Substitutions in a minibinder against Psittacicella tRNA-specific adenosine deaminase

Target, tRNA-specific adenosine deaminase from Psittacicella: MELCLDLVKIAQRIGEVPIASIVVLDDKIVGIGINMPINLKDPTAHAEVLAIRDAGHRIGNYRLINSTIYATLEPCTMCAGSIIHARCKRVVFGAGDPKTGAIGGRFNLFRDFPMNHIPQVTKGVREEKVREELLKYFKKRREVQKSQKRLLRAATQLYSEK

Starting binder: GNSSDLPVTFYSLGNRYLVKFRRPDGSIGFQAVLVDPNDDDEDDRRLRRVFKFLADFYPEDQLPKEEQERVYDEALRRQQ

A model of the two together, with the target as the first chain:
């Protein structure tokens, strides 16, 4: 999780919501992703999807069997589905997402999904630091937007619109 | 595989850091990440540490050094 917390600074510096993900297989990092839907002009360019793609390319296989995927924020529906299709053994995330989280925050795709593969879930890893980075991002965005008279909603709203 | 096929790659040249990415339409984009080598800011230390790791994780021979410097300066100017 520490690498993810450093990766979010890159996302923040390039104007993205500070979310990061890594894929680990055999105790080695095999994939890295940062949130980039704005820069890539791609609504599917979430950190988890990019990390899974990076890992698949690196190992030469779209199935990431026995891997652990780490994400700073709880995966949304799209990312949770991608994790299932990648056959990741375990999902570890920091902060829950009550607005779009698909692994208990808004709903639980893994509990209710009728498939033979269900990743193991570990929650709350470095949750306070993950939330701090998100709140810093939205606070800074609010300050920039004050001259533009935009109403600042809860920090999760911008995340939900990515 | 060939890292030039990846949607995102990372470059480090001294204290100059660059994110290269390929959009779905095939266009190439760059974002400069400025880190002050003389500043002891924790965020800058985190960025230096992670880009050092990324330099080993992604090979840097896809973009010539001179091109990296030119692209970095252009990307930084666009971000201002």

All structures and all shifts in binding described here were computed, and none was checked by experiment.

1. Asn2Ser left predicted affinity about level with the starting binder, which served as the reference. This loop residue hydrogen-bonded to target His57 through its backbone both before and after, which probably made the side chain unimportant. The substitution was not kept.

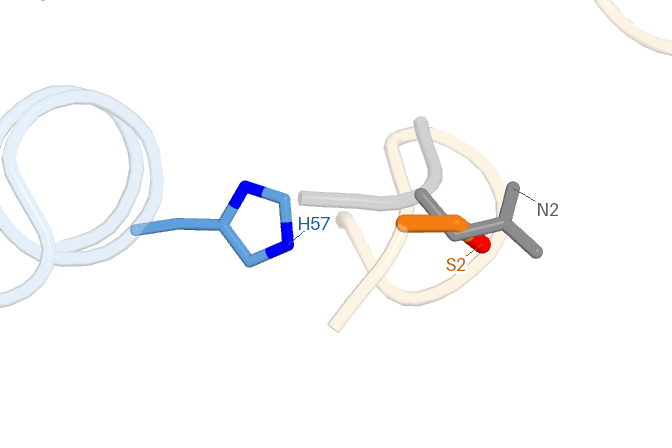
Asn2Ser beside target His57, with the old side chain in gray, the new one in orange and the target in blue. Dashes in these pictures mark polar contacts in a single prediction; some don't hold up in repeat predictions, and the text doesn't count them.

2. Gln31Lys + Phe53Leu + Phe57Tyr ranked about the same as the reference and was not carried forward. In the binder's first helix, Tyr57 retained the phenylalanine's packing and added hydrogen bonds to target Asp54, Arg58 and the backbone of Val30 and Gly31. Nearby, Leu53 only grazed target Leu3, where Phe53 had covered Leu3, Ile29 and Ile32. On the third strand, Lys31 still lay against target Ile14 but lost the hydrogen bond to Asn39. Binder Pro7 also reached target Leu50. Gains and losses may have cancelled.

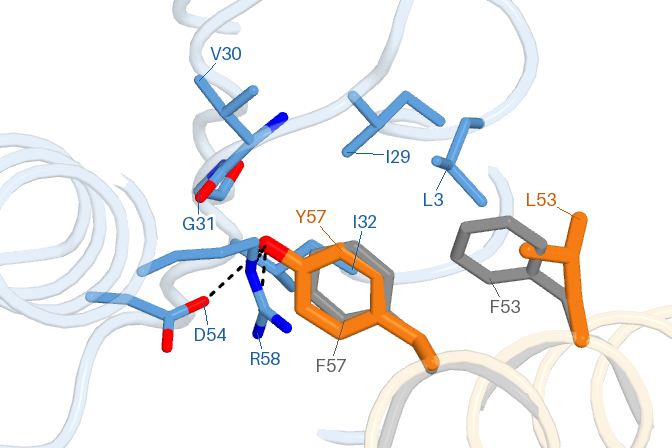
Phe57Tyr and Phe53Leu with target Leu3, Ile29, Val30, Gly31, Ile32, Asp54 and Arg58.

3. Arg23Asn + Gln31Arg + Phe57Trp was disfavored by the calculation and dropped. On the binder's second strand, Arg23 had rested on target Leu40 and Lys41 and hydrogen-bonded to the Asn39 backbone, whereas the shorter Asn23 only bonded to Lys41. Arg31 added a hydrogen bond to the backbone of target Ile14, and Trp57 spread onto target Gly31 and Asp54. Elsewhere, binder Pro24 left target Asp42 for Lys41, and binder Leu54 lost target Leu7. Losing the reach of Arg23 was a plausible cause, but the substitutions were not separated.

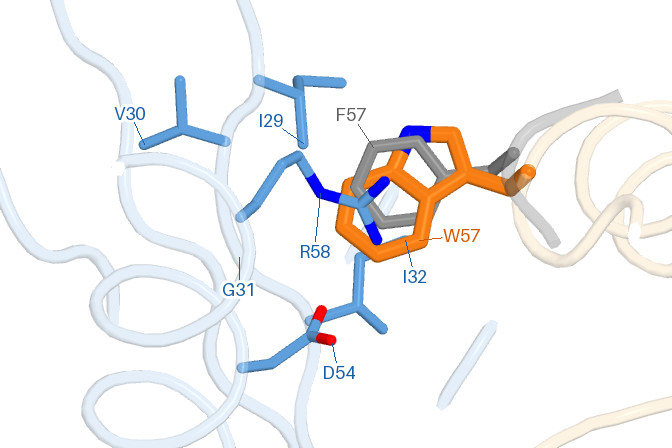
Phe57Trp with target Ile29, Val30, Gly31, Ile32, Asp54 and Arg58.

4. With Pro24Ala + Leu47Val + Phe57Ile, predicted affinity hardly moved, and the reference stood. Ala24 gave up the loop's contact with target Asp42. In the first helix, Val47 lost target Ile10 and only brushed Lys9 and Arg13, while Ile57 made marginal contact with target Ile29, Ile32 and Arg58. Binder Val19 gained target Met36, but the contacts did not explain why so much lost packing was tolerated.

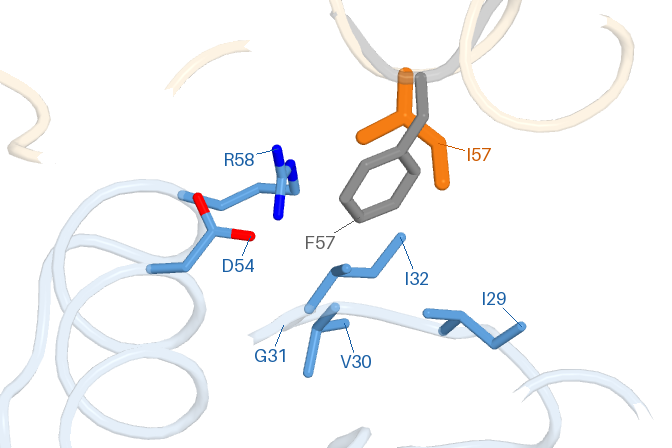
Phe57Ile with target Ile29, Val30, Gly31, Ile32, Asp54 and Arg58.

5. Arg46Asn was expected neither to help nor to hurt, and was not kept. From the first helix, Arg46 had formed salt bridges with target Asp6 and Glu133 and a hydrogen bond to the Leu5 backbone; Asn46 scarcely reached Asp6. The arginine had also sat near target Lys9, Lys129 and Lys136, so repulsion between positive charges may have offset its attractions.

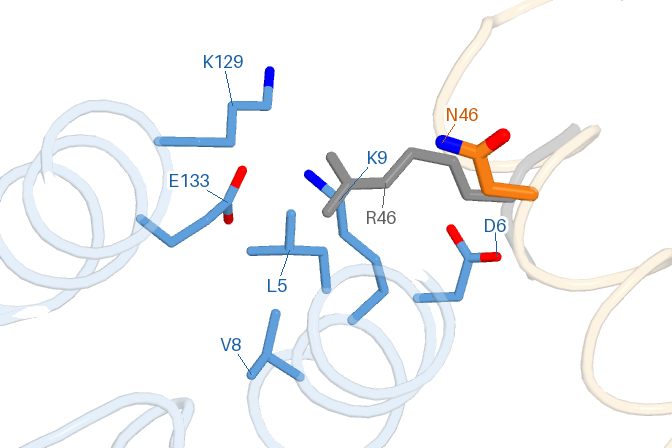
Arg46Asn with target Leu5, Asp6, Val8, Lys9, Lys129 and Glu133.

6. Phe51Asn lowered predicted affinity and was discarded. Phe51, in the first helix, had leaned on target Ile10, while Asn51 held no stable contact with the target. Binder Leu54 and Tyr58 also lost their packing against target Leu7 and Asp54, respectively, although binder Pro7, Val8 and Phe10 gained contacts. A small polar amide was probably a poor replacement for a ring on this hydrophobic patch.

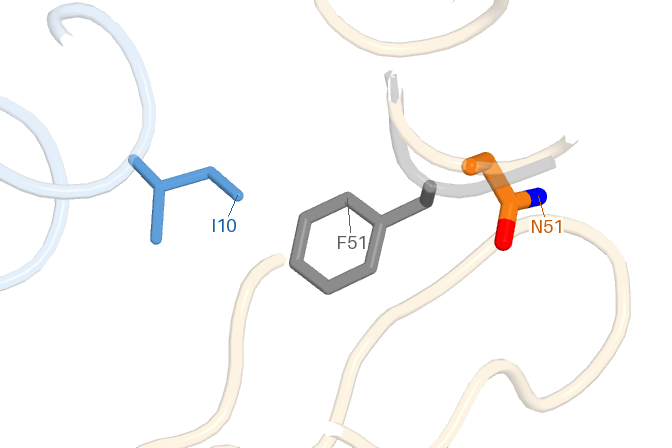
Phe51Asn next to target Ile10.

7. Val8Thr made no appreciable difference to the ranking, so the binder kept valine. Both side chains sat against target Met36 from the first strand. Threonine has nearly the same branched shape as valine, which seemed sufficient here.

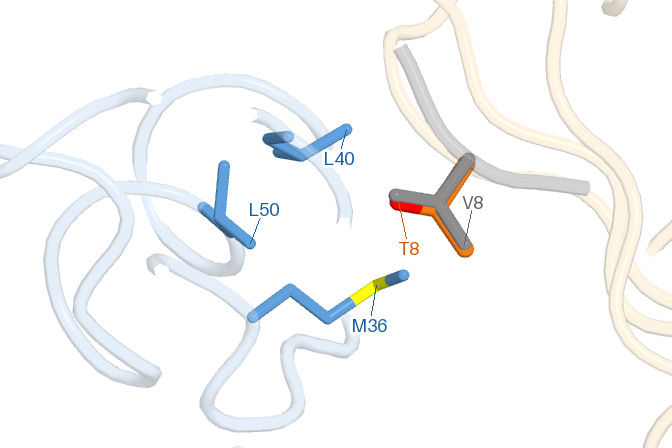
Val8Thr with target Met36, Leu40 and Leu50.

8. Phe51Trp came out even with the reference in the calculation and was not adopted. Trp51 preserved the contact with target Ile10. Around it, binder Phe10 and Tyr58 gained target Ile32, binder Phe53 lost it, and binder Leu54 lost target Leu7. Together with design 6, this suggested that position 51 needed a large nonpolar side chain but gained nothing from a bigger ring.

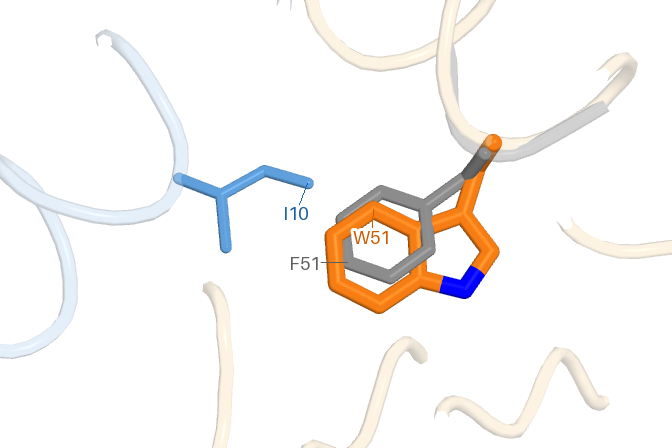
Phe51Trp next to target Ile10.

9. For Leu34Phe, predicted affinity was essentially unchanged, and the reference was retained. This binder loop position hydrogen-bonded to target Arg13 through its main chain, which phenylalanine supplied just as leucine had.

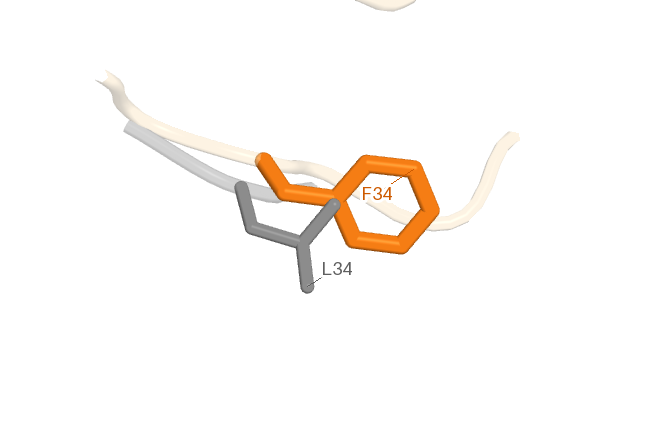
Leu34Phe, with no target residue near enough to be drawn.

10. Ser12Ala + Gln31Arg + Asp44Asn ranked better and became the reference. Arg31 kept the glutamine's packing on target Ile14 and its hydrogen bond to Asn39, and also bonded to the Ile14 backbone, as a long side chain rich in donors can. In the first helix, Asn44 replaced a salt bridge to target Arg13 with a hydrogen bond. Position 12, on the first strand, had no lasting target contact in either form, and binder Pro7 gained target Leu50. The new Arg31 bond may have contributed, but it had also appeared in the disfavored design 3, and no single substitution could be credited.

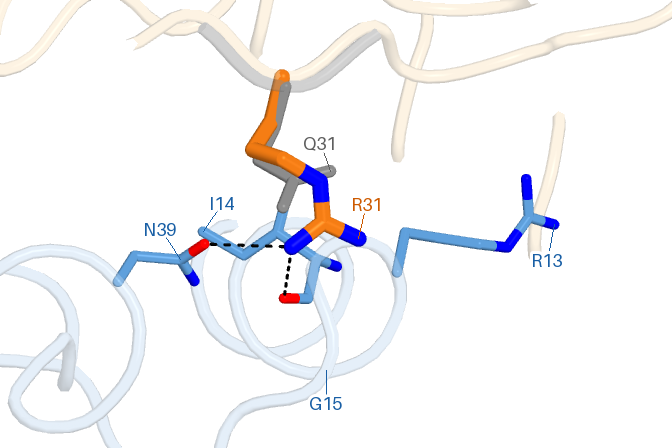
Gln31Arg with target Arg13, Ile14, Gly15 and Asn39.

11. Arg46Tyr + Phe53Met + Phe57Ala was expected to hurt binding relative to the new reference and was dropped. Tyr46 still lay on target Asp6 and Lys9, without the arginine's salt bridges or hydrogen bond. Met53 touched only target Leu3, and Ala57 lost target Ile29, Val30, Ile32 and Arg58. Binder Tyr58 shifted its packing from target Asp54 to Arg58. Each substituted position had tolerated some change earlier, so removing both rings from target Ile29 and Ile32 at once was a likely, though untested, explanation.

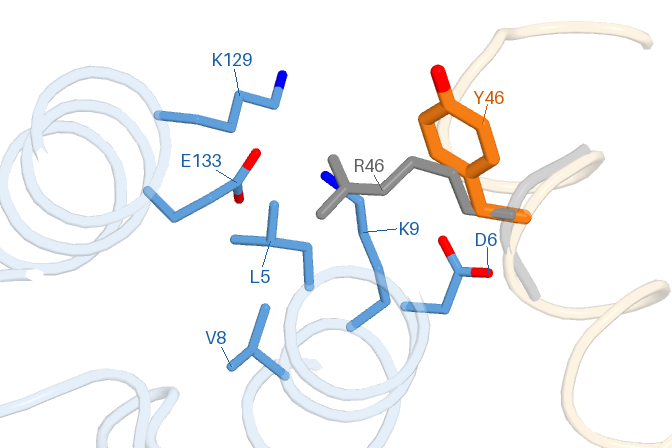
Arg46Tyr with target Leu5, Asp6, Val8, Lys9, Lys129 and Glu133.

12. Val19Thr + Phe51Tyr + Leu54Phe ranked far worse and was rejected. In the reference, Val19 on the second strand had met target Met36, Phe51 had met target Ile10, and Leu54 in the first helix had met target Leu7 and Ile32. The altered binder could not be placed reliably on the target, so there were no new contacts to compare. Hydroxyl groups at nonpolar sites, crowding by Phe54, or both may have disturbed the interface or the binder's fold.

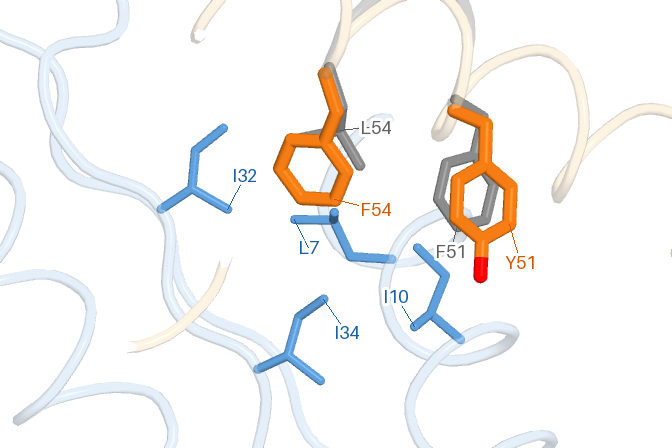
Leu54Phe and Phe51Tyr with target Leu7, Ile10, Ile32 and Ile34.

13. Pro59Ala was favored by the calculation and joined the reference. Neither residue made steady contact with the target, so the contacts offered no explanation. Position 59 lay in the first helix just after Phe57 and Tyr58, and alanine, which suits a helix better than proline, may have steadied that segment.

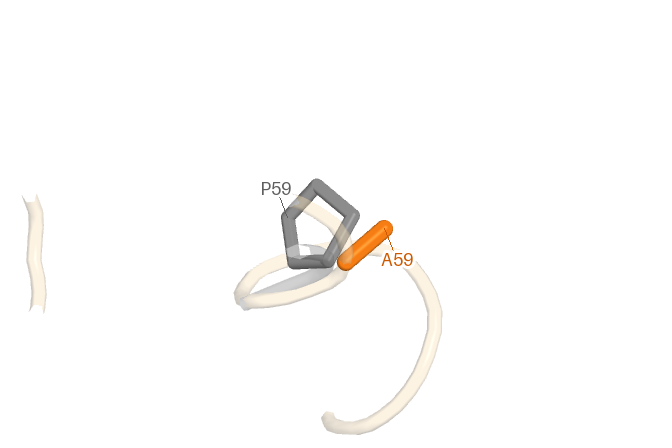
Pro59Ala, with no target residue within drawing range.

14. Gln68Leu ranked alongside the reference and was not kept. The position lay in the binder's second helix and engaged the target with neither side chain, consistent with the neutral result.

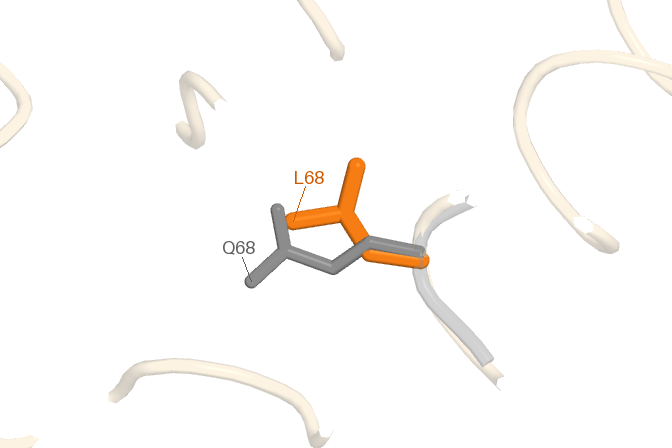
Gln68Leu, with no target residue close enough to show.

15. With Tyr11Leu, predicted affinity was higher, and this design became the reference. The first-strand residue had no stable target contact before or after, but binder Val19 now also reached target Ile14. The smaller side chain may have let the strands settle differently against the target, an indirect effect that the contacts could only suggest.

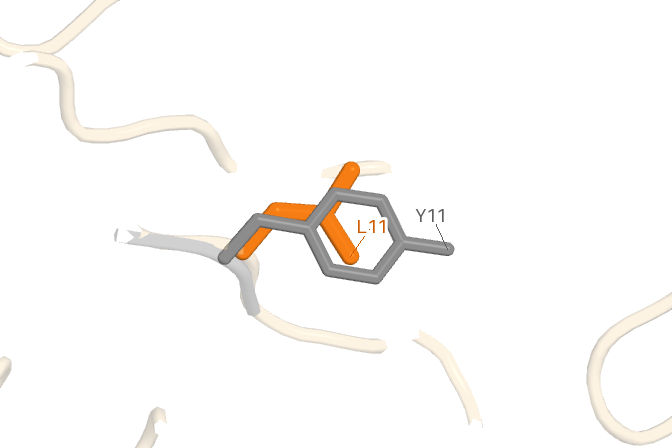
Tyr11Leu, with no target residue near enough to appear.

Design 15 was the best overall, carrying Tyr11Leu + Ser12Ala + Gln31Arg + Asp44Asn + Pro59Ala. It ranked far better than the starting binder, and its interface was predicted with confidence.

Final binder: GNSSDLPVTFLALGNRYLVKFRRPDGSIGFRAVLVDPNDDDEDNRRLRRVFKFLADFYAEDQLPKEEQERVYDEALRRQQ

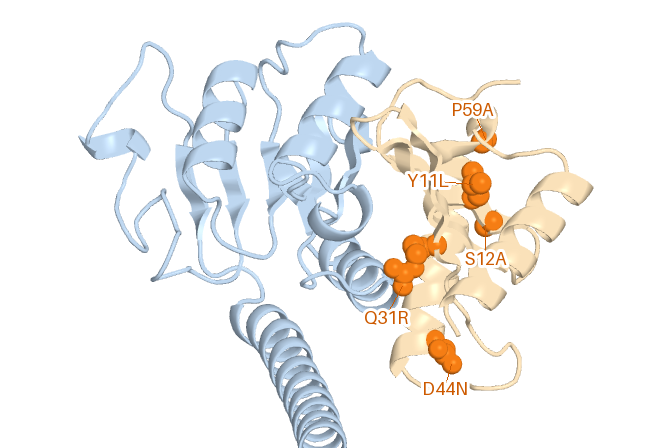
The whole final complex, with the target in pale blue, the binder in pale orange and the side chains that differ from the start as orange spheres.

The predictions favored a binder that laid a hydrophobic helix face across target Leu3, Leu7, Ile10, Ile29 and Ile32, using Leu47, Val50, Phe51, Phe53, Leu54 and Phe57. Position 51 gave the clearest evidence, accepting phenylalanine or tryptophan but not asparagine. The binder's strands supplied a second nonpolar surface, with Val8, Phe10, Val19 and Phe21 covering target Ile10, Ile14, Ile34, Met36 and Leu40.

Around this packing, the favored designs carried long hydrogen-bond donors, Arg23 and Arg31, which reached target Asn39 and, for Arg31, the Ile14 backbone. Salt bridges from binder positions 44 and 46 appeared dispensable, and the side-chain swaps at positions 2 and 34, which bonded through the backbone, made no predicted difference. Away from direct contact, the calculation preferred leucine at 11 and alanine at 59.

The predictions argued against a small polar residue at binder position 51. Less certainly, because these substitutions came in combinations, they also argued against shortening Arg23, removing the rings at 53 and 57 together, and adding hydroxyl groups at 19 and 51 while enlarging Leu54.